User: An isoleucine juts from a helix of my target, a trafficking protein particle complex subunit from Nematocida, and a nanobody is modelled against it.

Target: MIHGVLIVNSCGGLIYDEIIPSAFSGDLNIDRVIAMASTIYTAMEILSSHGITQRAGKYTKMYLRYEKASLTAMKTQTDMIFVIIHDTADTAASILKYVENAHVSFVNSILHNPEYYVDDRISIKFLHLENARRN

Starting nanobody: QWQLVESGGGLVQAGGSLRLSCTASGFAARYRARGWYRQTAGNEREWVAFITPLSITAYADSVKGRFTISRDNAKNTVYLQMNSLKPEDTAVYYCATHRSGSSEPESWGQGTPVTVSS

Backbone model:
Amino acid sequence: MIHGVLIVNSCGGLIYDEIIPSAFSGDLNIDRVIAMASTIYTAMEILSSHGITQRAGKYTKMYLRYEKASLTAMKTQTDMIFVIIHDTADTAASILKYVENAHVSFVNSILHNPEYYVDDRISIKFLHLENARRN
Amino acid sequence: QWQLVESGGGLVQAGGSLRLSCTASGFAARYRARGWYRQTAGNEREWVAFITPLSITAYADSVKGRFTISRDNAKNTVYLQMNSLKPEDTAVYYCATHRSGSSEPESWGQGTPVTVSS
Repeated sequence: MIHGVLIVNSCGGLIYDEIIPSAFSGDLNIDRVIAMASTIYTAMEILSSHGITQRAGKYTKMYLRYEKASLTAMKTQTDMIFVIIHDTADTAASILKYVENAHVSFVNSILHNPEYYVDDRISIKFLHLENARRN
Repeated sequence: QWQLVESGGGLVQAGGSLRLSCTASGFAARYRARGWYRQTAGNEREWVAFITPLSITAYADSVKGRFTISRDNAKNTVYLQMNSLKPEDTAVYYCATHRSGSSEPESWGQGTPVTVSS
């Protein structure tokens, strides 16, 4: 089950977040989520420096842990990063499929929007994570 | 910039456990990722585990499932619980900090030796 999605730019800046608050301990206000994006970026730099990366389709994949959940970070060819917070039991194939769909949704819903500026914070929810969890 | 002090190393038999501690002397160190590294004679330092300020963690494959990293921000201390120790885990263990966004360690402790006898 997916508990959250972050989109992070090539400099560690948070672009998008959709997080199910009840899945996490503590207060996940926007300042905490911004800090989370920055620390995930640092973690990815450390893992990459030690060669602990994998190819998954067109993405560079890195695996992390947060509380009792897993974090799968997928870096695109343009250095944008999709971070999926999910159950440890979720399969790598299911997470890759979700990222592929989310990436398509990002392109169609955001990049094709003439009012969107690159690296801007996206406030409009376009992944609808709560609906997906109903299945 | 701050001092890192490792402790908890020693001699232990294979299958045993040790808990290493890394305490930092400066308040700002709690805003740094902290990593454990180990080194044997004639080899480069090998990354073991790290933990970020918000407790995002990762482990090298060689220790996954046996080692657990944790953080106590009130004590400015990071722990490495090492279980099911093997002779191959024998090394000098170092704690290091990382600046935000940097893969390079910025500060190192002096190390704590761990010996695992068969």

How do they meet?

Reply: Every structure and outcome here comes from a prediction model, with nothing measured experimentally. Numbering runs sequentially along each chain, without an antibody scheme. That isoleucine, target Ile46, touches binder Phe50 in CDR2 and His98 in CDR3. CDR2 covers neighbouring hydrophobic surface, while CDR3 reaches target Thr42 and Glu45.

User: What does the trial of Arg32→His/Thr57→Ile in the binder give?

Reply: The model finds it far less likely to bind. Binder Arg32 has no steady contact beforehand, while Thr57 shares a backbone hydrogen bond with target Arg65. The variant has no reliable placement, so the cause is unclear.

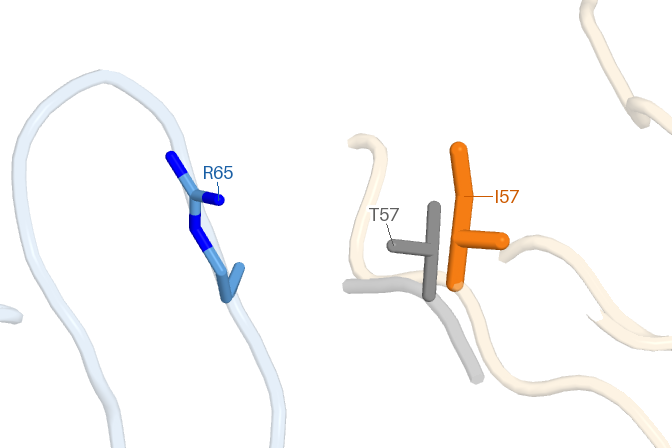
Binder Thr57→Ile beside target Arg65, with the old side chain gray, the new one orange and the target blue. The close-ups each come from a single predicted structure, whose polar contacts are dashed; the text follows the consensus of the predictions, so the two can differ.

User: And Thr57→Asp/Ser103→Tyr?

Reply: Binding is much less likely, by the model. Both positions originally touch the target, Thr57 at its Arg65 and Ser103 at its Glu45. With no dependable pose afterward, neither substitution can be singled out.

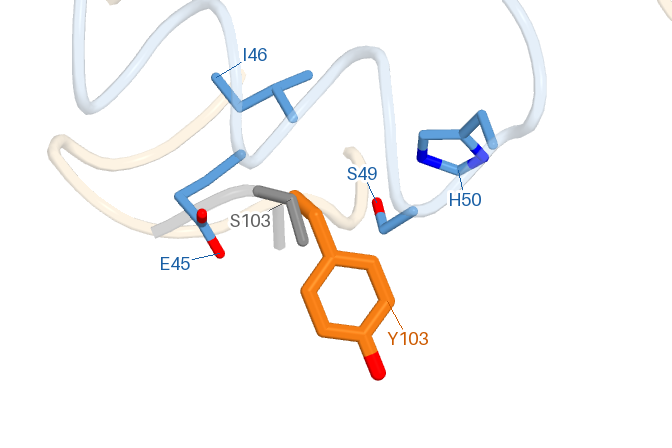
Binder Ser103→Tyr near target Glu45, Ile46, Ser49 and His50.

User: What about Ser100→Thr/Ser103→Asn?

Reply: This too is predicted to be far less likely to bind. These CDR3 serines lie by target Ser38, Thr42 and Glu45. Larger side chains may disturb the loop, though the new pose is too uncertain to tell.

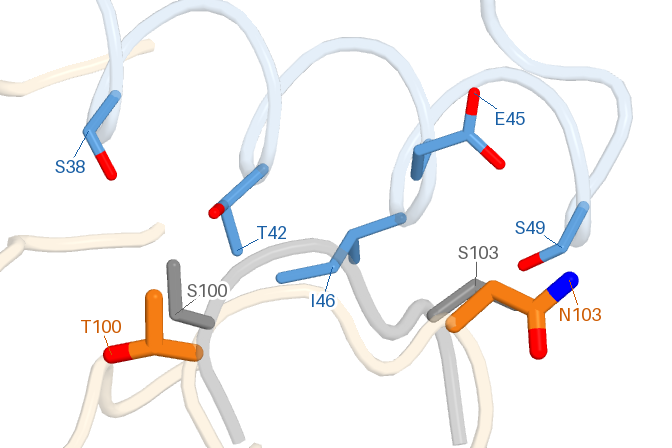
Binder Ser100→Thr/Ser103→Asn near target Ser38, Thr42 and Glu45.

User: How does Ile56→Val/Arg99→Tyr fare?

Reply: Its modelled chance of binding falls sharply. Binder Ile56 nestles among target Ile40, Leu64, Tyr66 and Leu71, whereas Arg99 only grazes target Thr42. Valine may underfill that hydrophobic patch, but no trustworthy pose confirms it.

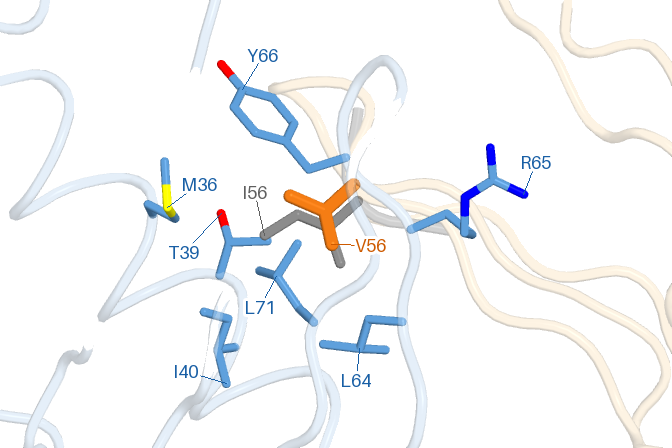
Binder Ile56→Val among target Ile40, Leu64, Tyr66 and Leu71.

User: And Pro53→Met/Ala58→Ile?

Reply: The prediction makes binding far less likely. In CDR2, Pro53 skims target Thr39 and Ala58 rests on target Leu47. Isoleucine might crowd the latter spot, although the variant cannot be placed with confidence.

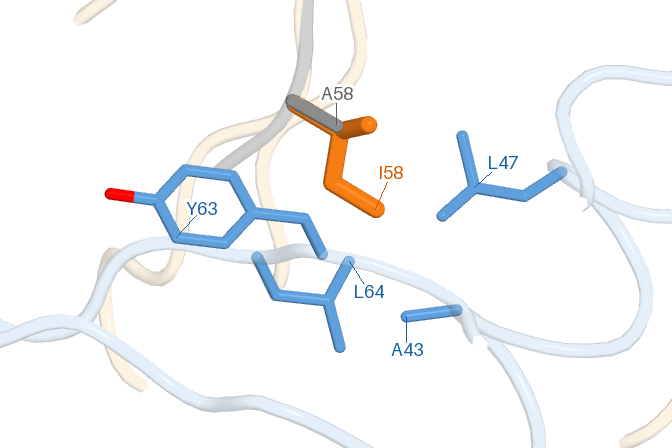
Binder Ala58→Ile, laid onto the earlier pose, near target Ala43, Leu47 and Leu64.

User: What happens with Ser55→Gly/Ser103→Arg?

Reply: It is less likely to bind, by the model. Binder position 55 stays marginal. Arg103 keeps serine's contact with target Glu45, adding a salt bridge to it and a backbone hydrogen bond to target Ser49. Meanwhile binder Phe50 loses target Leu64, so lost hydrophobic packing may outweigh the polar gains.

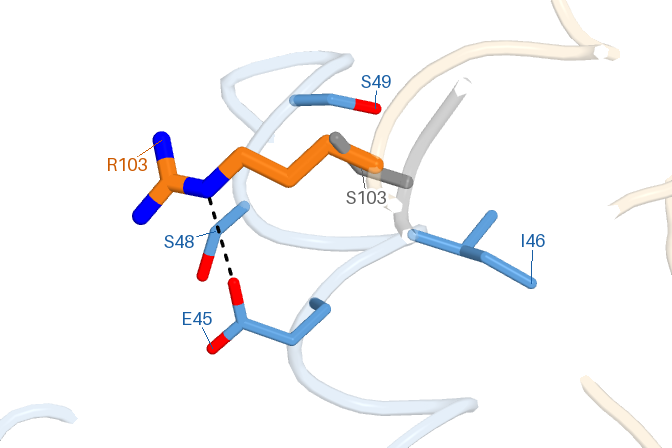
Binder Ser103→Arg beside target Glu45 and Ser49.

User: And Thr52→Arg/Ser100→Thr?

Reply: Predicted binding becomes much less likely. Binder Thr52 sits against target Thr39, where a long, charged arginine may not fit. No reliable pose emerges, and Thr100, replacing a serine at the interface's edge, could also contribute.

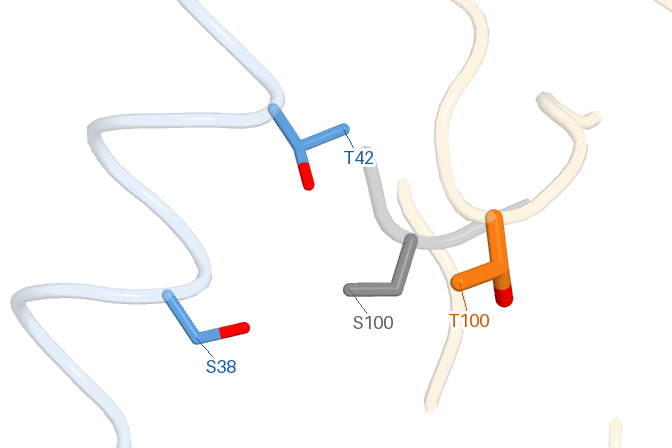
Binder Ser100→Thr, laid onto the earlier pose, near target Ser38 and Thr42.

User: What does His98→Tyr/Arg99→Thr do?

Reply: It leaves the design far less likely to bind in the model. The new CDR3 residues meet target Ile46 and Thr42 as before, but binder Phe50 loses target Leu64 and binder Ile56 loses target Leu71. The harm may therefore be indirect.

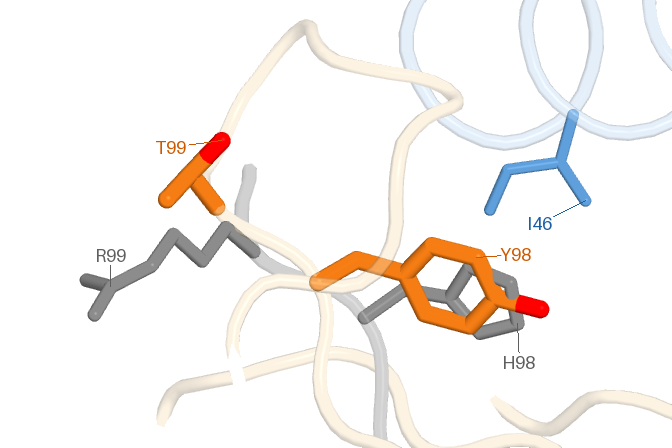
Binder His98→Tyr/Arg99→Thr beside target Ile46.

User: How about Ala33→Pro/Ser55→Gly?

Reply: The model rates binding far less likely. Binder Ala33, in CDR1, brushes target Thr42 and Ile46, and Ser55 brushes target Arg65 and Tyr66. Such faint contacts do not explain why the variant lacks a convincing pose.

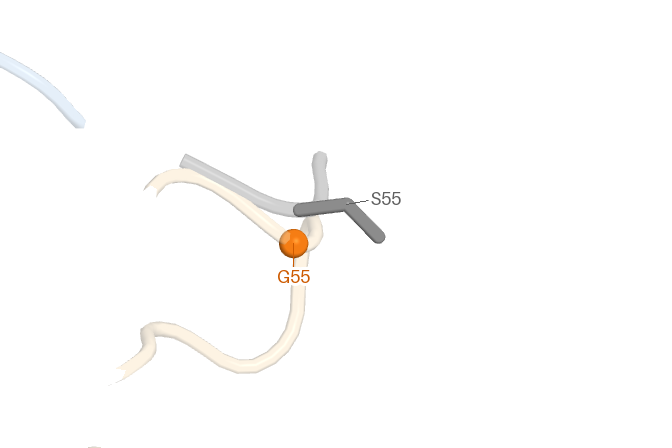
Binder Ser55→Gly, with no target residue close enough to draw.

User: And Arg99→Tyr/Gly101→Tyr?

Reply: This pair is much less likely to bind, according to the model. Binder position 99 still grazes target Thr42. Tyr101 keeps glycine's backbone hydrogen bond to that threonine, lies against target Gly12, Ser38 and Tyr41, and hydrogen-bonds to Ser38. These added contacts leave the decline unexplained.

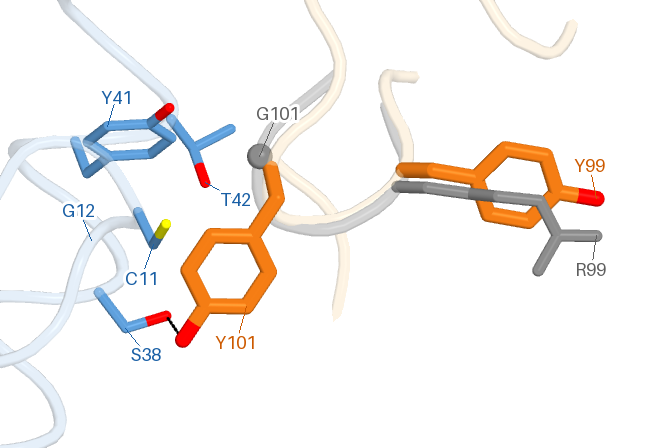
Binder Arg99→Tyr/Gly101→Tyr near target Gly12, Ser38, Tyr41 and Thr42.

User: What comes of Ala33→Pro/Pro53→Phe?

Reply: It is more likely to bind, by the model, and replaces the start as the current lead. Binder Pro33 presses on target Thr42 and Ile46, which alanine only brushes. Phe53 covers target Ala35, Met36 and Thr39, where proline just reaches the threonine.

Binder Leu54 gains target Ile40 and Tyr66, and Ile56 gains target Ala43, although binder Tyr37, Trp47 and Phe50 lose some packing. Fuller nonpolar coverage of the helix plausibly helps, but neither substitution is tested alone.

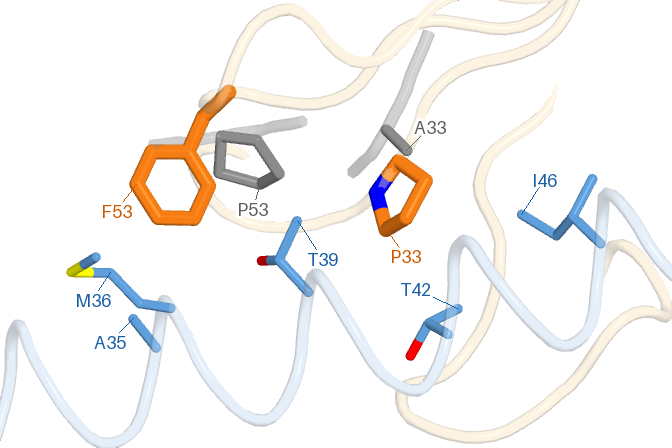
Binder Ala33→Pro/Pro53→Phe against target Ala35, Met36, Thr39, Thr42 and Ile46.

User: From there, what about Tyr31→Phe/Pro33→Arg?

Reply: Against the current lead, modelled binding is far less likely. Binder Tyr31 and Pro33 sit on the helix, at target Ala35, Thr42 and Ile46. The variant docks differently, with Phe31 on target Ser109 and Tyr116 and Arg33 in a salt bridge with target Glu18. Arginine may suit proline's snug, largely nonpolar spot poorly.

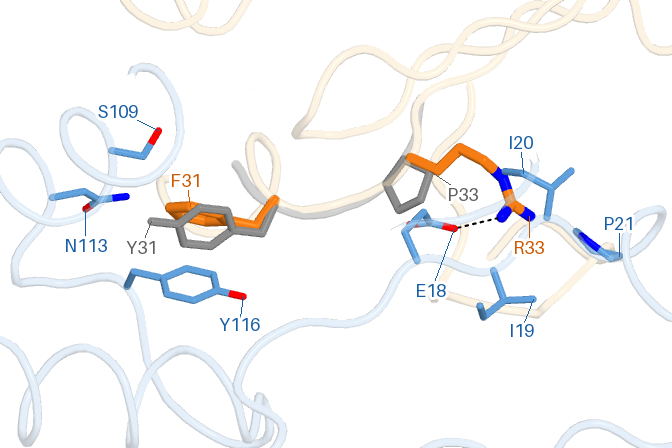
Binder Tyr31→Phe/Pro33→Arg near target Glu18, Ser109 and Tyr116, with the old binder laid onto the new pose.

User: And Arg32→His/Ser55→Gly?

Reply: The model judges this more likely to bind, making it the current lead. Neither position touches the target steadily before or after, so contacts do not explain the gain. Both substitutions appear in earlier losing pairs, which suggests that the surrounding sequence matters.

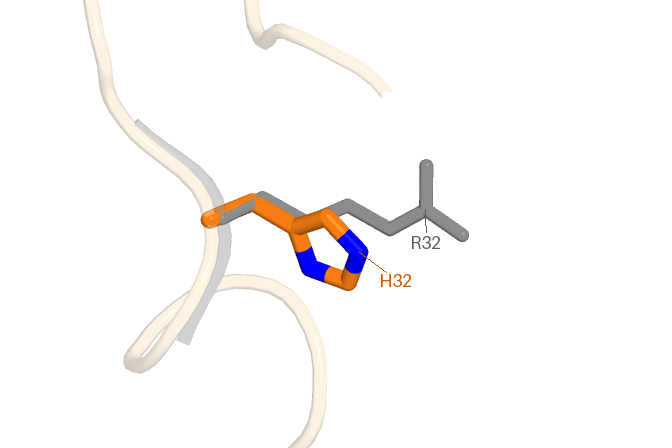
Binder Arg32→His, with no target residue close enough to draw.

User: How does Thr57→Ile/His98→Tyr fare?

Reply: Binding becomes more likely in the prediction, and both substitutions join the current lead. Binder Thr57 by now has no steady contact, and Ile57 makes none. Tyr98 rests on target Ile46 as histidine does, perhaps covering it better with a larger ring. Binder Ser103 also gains that isoleucine, while Ser100 loses a hydrogen bond to target Ser38. The credit belongs to the pair.

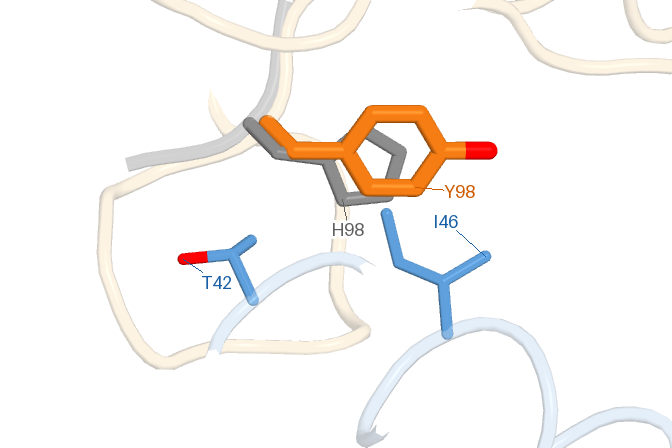
Binder His98→Tyr beside target Thr42 and Ile46.

User: What about Leu54→Tyr/Ile56→Leu?

Reply: By the model, it is far less likely to bind, so the current lead stays. Binder Leu54 contacts target Met36, Thr39, Ile40 and Tyr66, whereas Tyr54 reaches only target Ala35. Binder position 56 moves from target Ala43, Met62 and Leu64 into much of the vacated patch.

In this shifted pose, binder Pro33 and Phe53 lose helix contacts, despite gains for framework Tyr37 and Trp47. Side-chain shape seems to matter here as well as hydrophobicity.

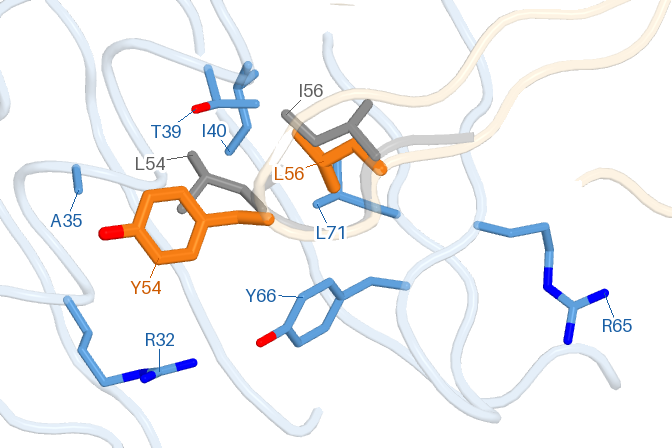
Binder Leu54→Tyr/Ile56→Leu near target Ala35, Thr39, Ile40 and Tyr66, with the old binder laid onto the new pose.

User: Which design is best overall?

Reply: The one carrying Arg32→His/Ala33→Pro/Pro53→Phe/Ser55→Gly/Thr57→Ile/His98→Tyr. The model is confident of its interface and finds it far more likely to bind than the start.

Its sequence: QWQLVESGGGLVQAGGSLRLSCTASGFAARYHPRGWYRQTAGNEREWVAFITFLGIIAYADSVKGRFTISRDNAKNTVYLQMNSLKPEDTAVYYCATYRSGSSEPESWGQGTPVTVSS

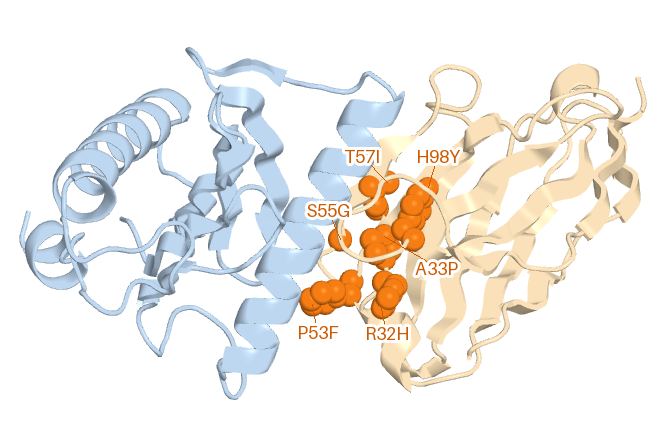
The final complex, with the target pale blue, the binder pale orange and side chains that differ from the start as orange spheres.

User: What does this target want from a binder?

Reply: The predictions favor close nonpolar coverage of its helix. That means a compact Pro33 and aromatic Phe50 and Tyr98 around target Ile46, aromatic Phe53 over target Ala35 and Met36, and a small Thr52 at target Thr39. Aliphatic Leu54 and Ile56 bridge the helix and the neighbouring strand, while framework Trp47 covers target His50 and Ile52. In CDR3, small Gly101 and Ser103 are favored beside target Thr42 and Glu45.

They disfavor arginine at binder position 33 or 52, reshaping 54 and 56, and extra bulk at 58, 100, 101 or 103, even where it adds a salt bridge. Each warning rests on paired substitutions, and a substitution that loses in one setting can belong to a winner in another.